User: How can a binder grip a surface where greasy and aromatic side chains sit among charges, beside an exposed strand backbone? The target is a DUF503 domain-containing protein from a Tissierellia bacterium.

Target: MYSLTVKLTLFLPLSQSLKDKRRVRRAVIDRYQKKVLIKEVATQESWQSLTLGFALVSLRESDLYQQLDDLLYDITESGEVELQSRDFELVKL

Starting minibinder, of 86 residues: NSREQKEKFAEHLANRFRELAKELKALLRDDDGDDDEETRERAERLFRHMKFLLFSYSEIQKKLGNPGAGEEMKEIVEEAEELMRR

Folding the sequences together gives this model.
């Protein structure tokens, strides 16, 4: 069994306030809440930065890489959110 | 992440890029479907996804110490862009 712990730092180019950020954060979390438990884990005070943490589990390492790639593309497709960095750790149990 | 994990993720991204490039080339080669709105929208989605994979691959390769990696993928994206413009 493999787990993949992920931390994403996202830039919000259109955000002008914490209210704007809350709207974007809600949209992202609501979109994925049935697939993965996703939480804001840093940069709560920034209105242009959204730092999200989550974990994935699979029998196959390759499935985790594909799920991460799919999620990253899907989150950024609209252009409202840009990927600044991603950190991940894969563990075999 | 370890260097090995970054290398495996980079390999995944490159493999997926090649799969999408093959699919896009097949769509653009089909003369009968070229003017179809659905076919055009599929080609544009594939092309945007390929550009993201190149970006994602380049970022991981930078962390691995390979800042020039992805030149072949970049050439493929440029060729595809020209074909889609026709």

Model: It has to cover the nonpolar patches while finding partners for the polar groups. Here two binder helices lie across a target helix, including Tyr65, Asp69 and Tyr73, and the strand running through Arg86 to Leu90. All structures and outcomes here are computed, with each effect judged by comparing predicted interfaces. Each candidate is compared with the parent, the best design so far.

User: Is R48M/H49Q predicted to bind worse than the starting design?

Model: Yes, far worse. In the binder's second helix, Arg48 grazes the target's Tyr73 and Glu77, and His49 rests against Tyr73. The candidate has no reliable placement, so neither mutation can be singled out.

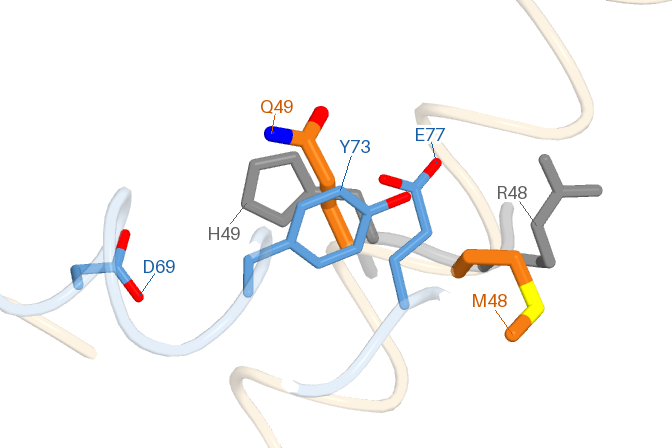
R48M/H49Q near target Asp69, Tyr73 and Glu77, with old side chains gray, new ones orange and target residues blue. Each close-up shows one of several predicted models, with close polar atoms joined by dashes; the text goes by what most predictions agree on, which may be fewer bonds.

User: Is K63W a predicted upgrade or downgrade?

Model: Neither, so the parent stays. Lys63, in the second helix, pairs with target Asp87 and hydrogen-bonds to Arg86's backbone, while tryptophan makes no lasting contact. Binder Lys6 takes over Asp87 and replaces Asn1 against target Phe88, perhaps compensating.

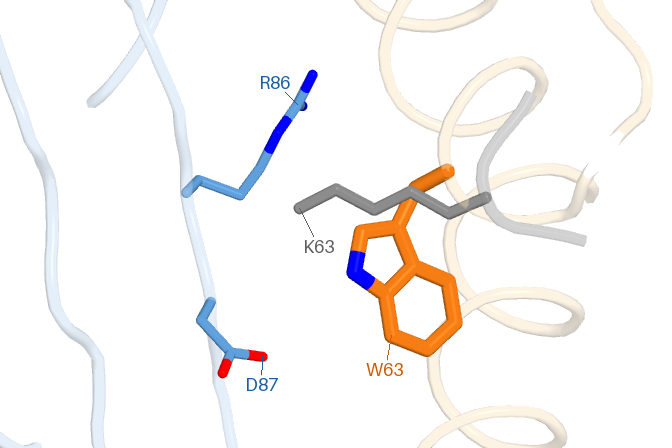
K63W beside target Arg86 and Asp87.

User: Is D35G/H49F expected to bind more tightly?

Model: No, much less tightly. Binder Asp35 lies in a loop with no stable target contact, while His49 leans on target Tyr73. The candidate cannot be docked with confidence, leaving the cause unclear.

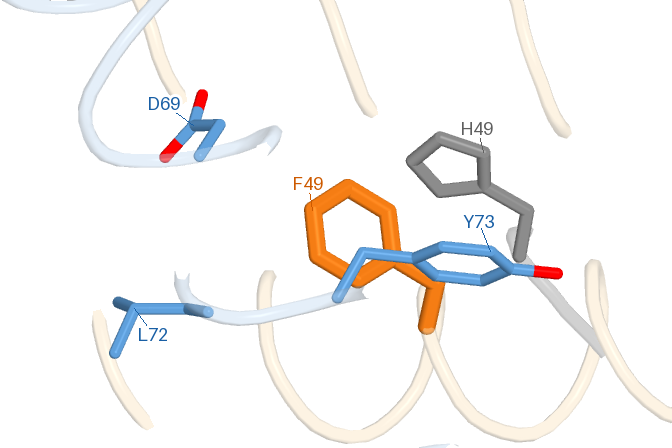
H49F near target Asp69, Leu72 and Tyr73.

User: Does S56W make a worse binder in the model?

Model: Yes, worse. Ser56, in the second helix, hydrogen-bonds to target Arg86 through both side chain and backbone. Tryptophan yields no dependable pose, possibly because its ring is too bulky here.

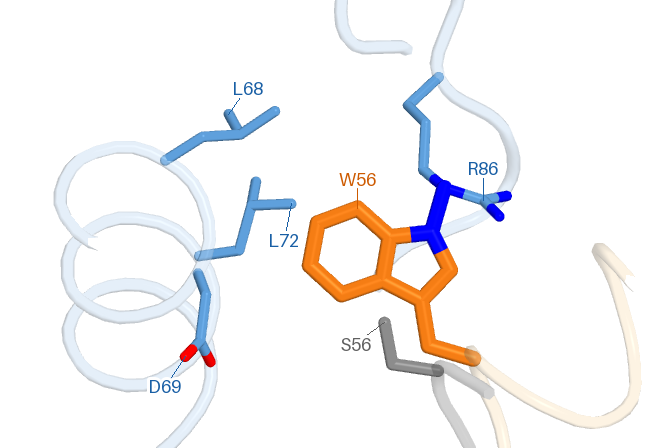
S56W among target Leu68, Asp69, Leu72 and Arg86.

User: Is Q5E computed to be an upgrade or a downgrade?

Model: A downgrade. Gln5, in the first helix, lies against target Leu90 and hydrogen-bonds to its backbone. Glutamate has a similar shape but lacks the amide's hydrogen-bond donor, which may be why no convincing pose emerges.

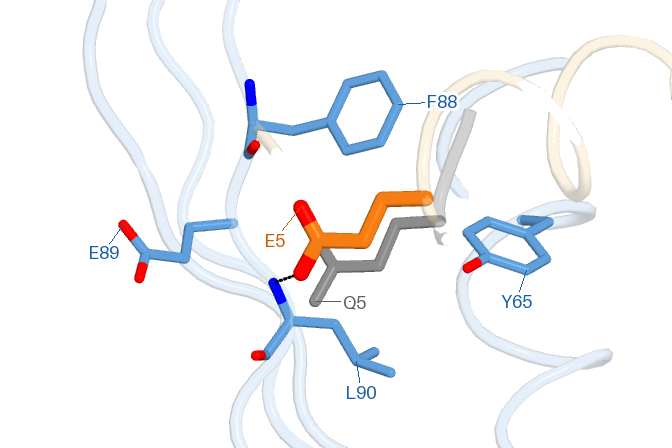
Q5E near target Tyr65, Phe88, Glu89 and Leu90.

User: Does K63E tighten predicted binding?

Model: Yes, and it becomes the parent. Glutamate gives up lysine's links to target Asp87 and the Arg86 backbone for a salt bridge with Arg86. Pairing that positive charge seems to outweigh the loss of binder Ser56's and Phe9's contacts with it.

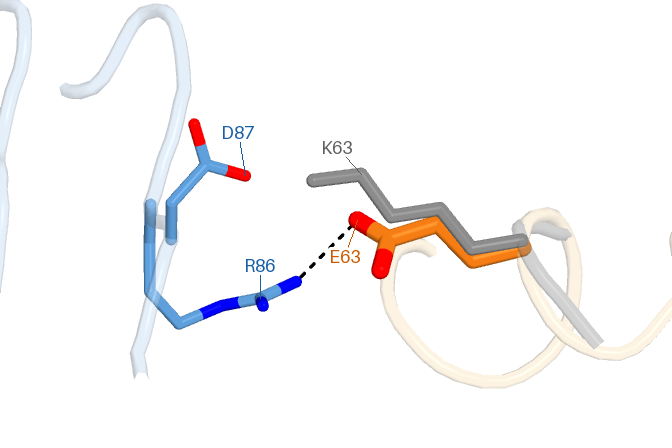
K63E beside target Arg86 and Asp87.

User: Is F52M expected to bind worse than this parent?

Model: Yes. Phe52, in the second helix, covers target Leu72, Tyr73 and Thr76, whereas methionine keeps only Tyr73. Binder His49 gains a hydrogen bond to target Asp69, but that apparently cannot replace the broad ring's coverage.

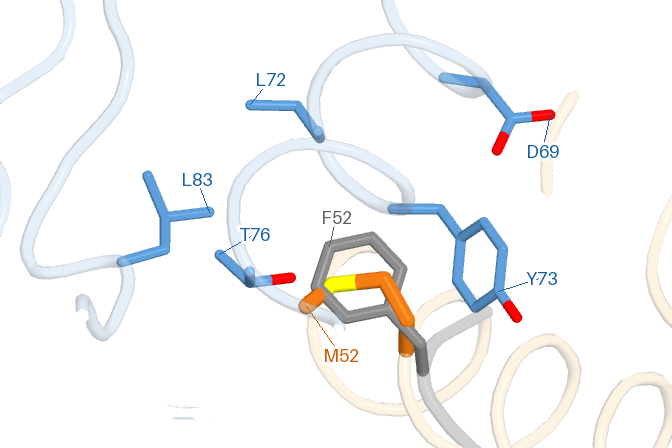
F52M against target Leu72, Tyr73 and Thr76.

User: Which way does the prediction go for R16S/E59Q?

Model: It is a large downgrade. Arg16, in the first helix, forms salt bridges with target Asp69 and Asp70; serine only brushes Gln66 and Asp69. In the second helix, Gln59 hydrogen-bonds to target Arg86, which Glu59 hardly touched, but binder Glu63 loses its bridge there. The lost charge pairs probably matter, though neither mutation is isolated.

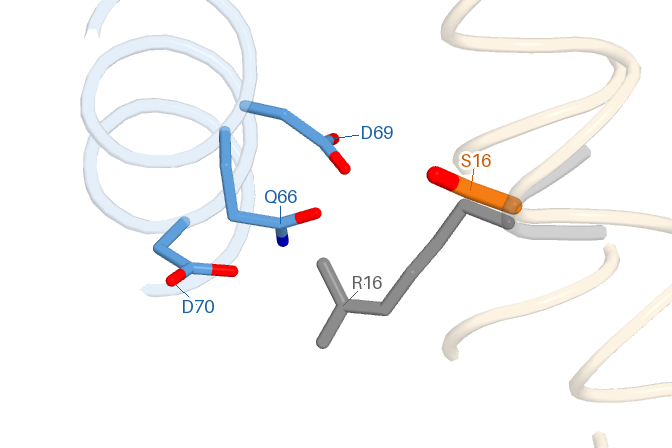
R16S near target Gln66, Asp69 and Asp70.

User: Is F9W modelled to bind more tightly?

Model: No, less tightly. Phe9, in the first helix, nestles against target Tyr65, Leu68 and Phe88. Tryptophan keeps these and adds Asp69 and Leu72, while binder Leu13 loses Asp69. The contacts do not readily explain the decline, but touching more is no guarantee.

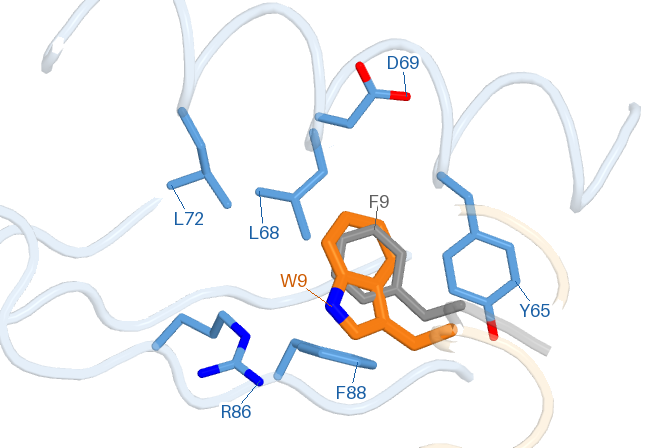
F9W among target Tyr65, Leu68, Asp69, Leu72 and Phe88.

User: Would Q5F be a worse binder, by prediction?

Model: Yes. The ring reaches target Leu4, Tyr65, Leu68 and Phe88 but abandons Leu90, and binder Phe9 loses Phe88. As with glutamate, the missing amide may be the cost.

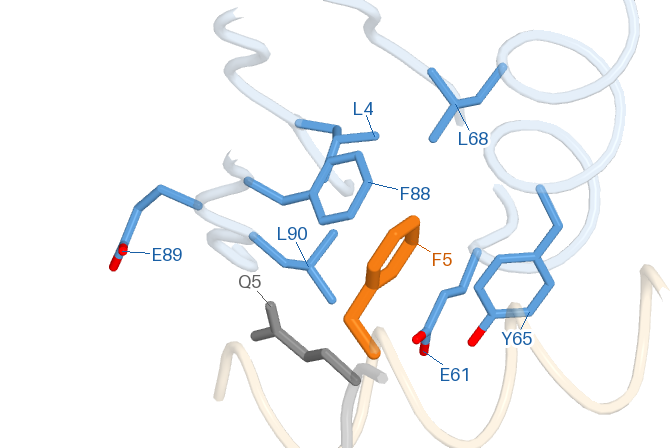
Q5F among target Leu4, Tyr65, Leu68, Phe88 and Leu90.

User: Is F52G an expected upgrade or downgrade?

Model: A large downgrade. Glycine keeps none of the ring's contacts with target Leu72, Tyr73 and Thr76, and may also loosen the helix. Together with methionine, it suggests that the penalty grows as this patch is uncovered.

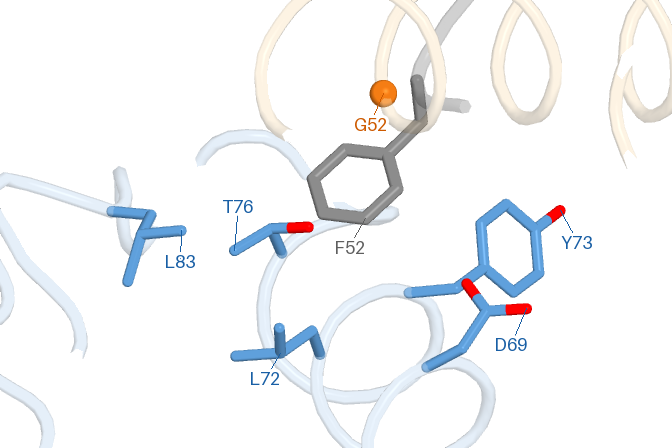
F52G facing target Leu72, Tyr73 and Thr76.

User: Does S2K bind more tightly in the model?

Model: Yes, and it joins K63E in the parent. Ser2, at the start of the first helix, only skims target Glu89. Lysine reaches Asp87, plausibly helping by restoring the positive partner that K63E removed. Binder Phe9 and Arg16 also settle against target Asp69.

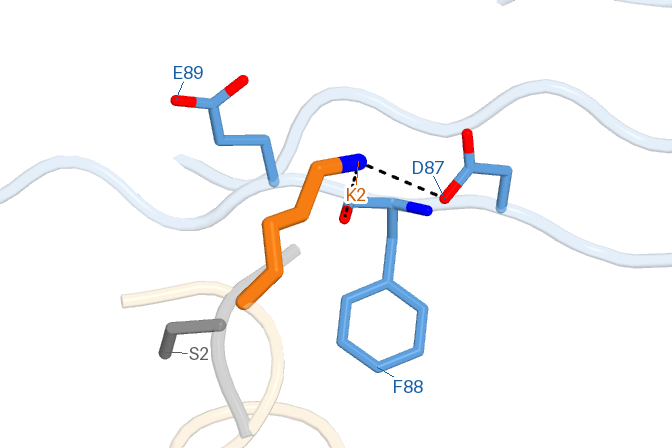
S2K near target Asp87, Phe88 and Glu89.

User: Is predicted binding worse with F9Y/H49F?

Model: No, about the same, so neither is kept. Binder Tyr9 still meets target Tyr65, Leu68 and Phe88 and adds hydrogen bonds to Asp69 and Arg86, while Phe49 rests on Tyr73 as histidine did. Binder Lys8, His12 and Leu13 lose some packing, perhaps offsetting the gains. H49F is tolerated in this setting, which casts some suspicion on D35G earlier.

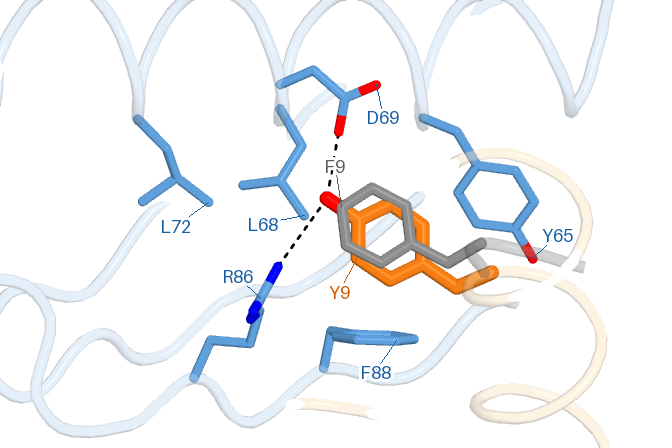
F9Y among target Tyr65, Leu68, Asp69, Arg86 and Phe88.

User: Does the model rate R48N an upgrade or a downgrade?

Model: Neither; it is a sideways move, and Arg48 stays. Both side chains only graze target Tyr73, so the binder seems to have little at stake here, although its Phe9 slips off target Asp69.

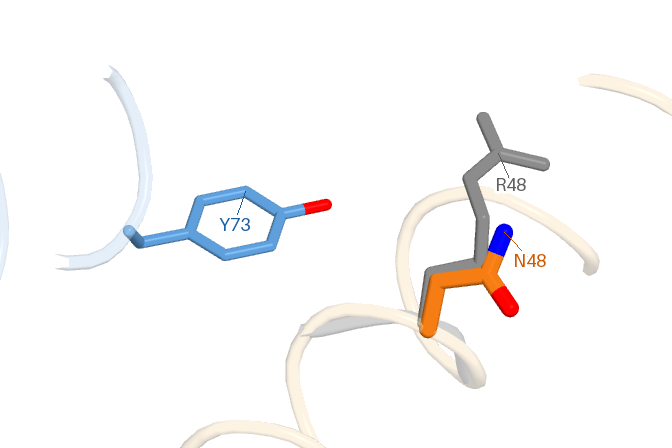
R48N near target Tyr73.

User: Is Q5V predicted to hold the target more tightly?

Model: No, less tightly. Valine touches target Tyr65, Phe88 and Leu90 but cannot hydrogen-bond to Leu90's backbone. Acidic, aromatic and aliphatic replacements have all fallen short, pointing to glutamine's amide as the useful feature.

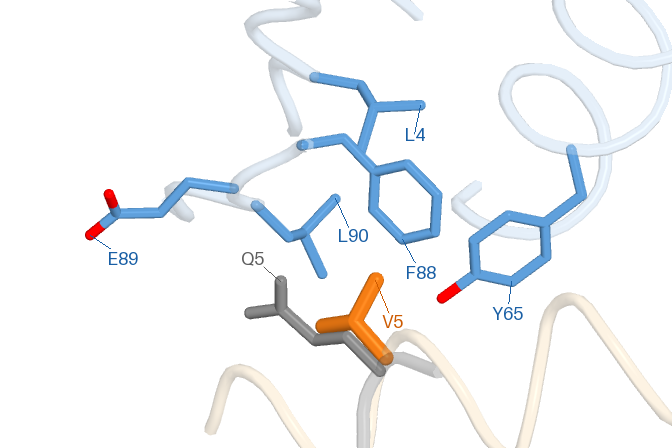
Q5V near target Tyr65, Phe88 and Leu90.

User: Is K6Y/E59S computed to bind worse?

Model: No, better, and both are kept. In the first helix, Lys6 scarcely meets target Phe88. Tyrosine lies against it and hydrogen-bonds to Asp87 and the backbone of Arg86 and Phe88. In the second helix, Ser59 turns glutamate's glancing contact with target Arg86 into a hydrogen bond. Both plausibly help secure the strand, but their shares cannot be separated.

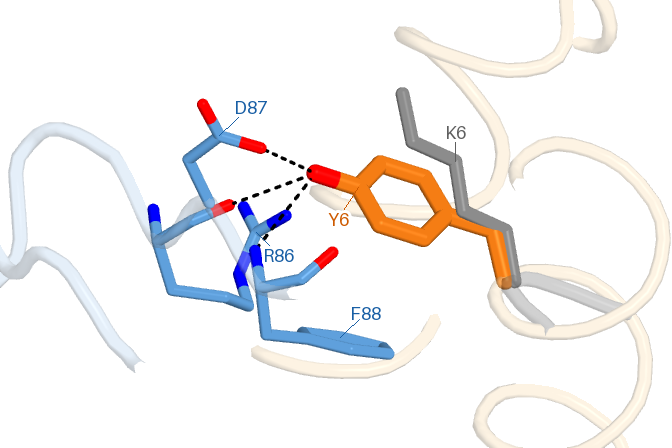
K6Y beside target Arg86, Asp87 and Phe88.

User: Which design comes out best overall?

Model: The one carrying S2K/K6Y/E59S/K63E. It is predicted to bind far better than the start, with a confidently modelled interface.

Final sequence: NKREQYEKFAEHLANRFRELAKELKALLRDDDGDDDEETRERAERLFRHMKFLLFSYSSIQKELGNPGAGEEMKEIVEEAEELMRR

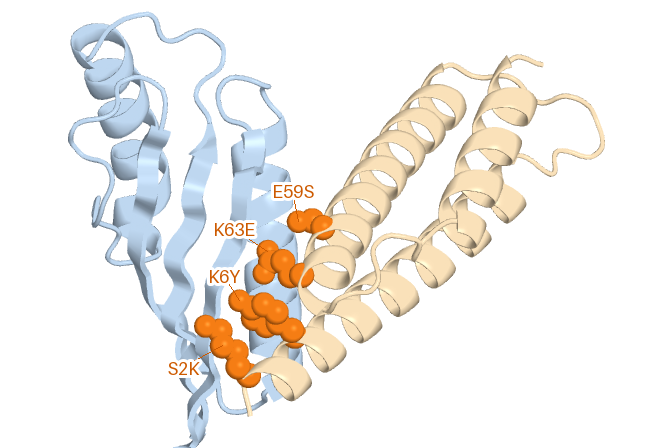
The final complex, with the target pale blue, the binder pale orange and the changed side chains as orange spheres.

User: What does this target want from a binder?

Model: The predictions favor aromatic cover for its nonpolar patches: binder Phe9 against target Tyr65, Leu68 and Phe88, and Phe52 over Leu72 and Tyr73. Around these they favor complementary charges, with binder Lys2 at target Asp87, Glu63 at Arg86, and probably Arg16 at Asp69 and Asp70. Along the strand they favor hydrogen bonds, from binder Gln5 to the Leu90 backbone and from Tyr6 and Ser59, which are supported only as a pair. Binder Lys8, His12, His49 and Phe55 also line the interface, though none is varied alone.

They disfavor tryptophan at binder positions 9 and 56, trimming the ring at 52, and giving up the amide at 5, even for extra nonpolar contact.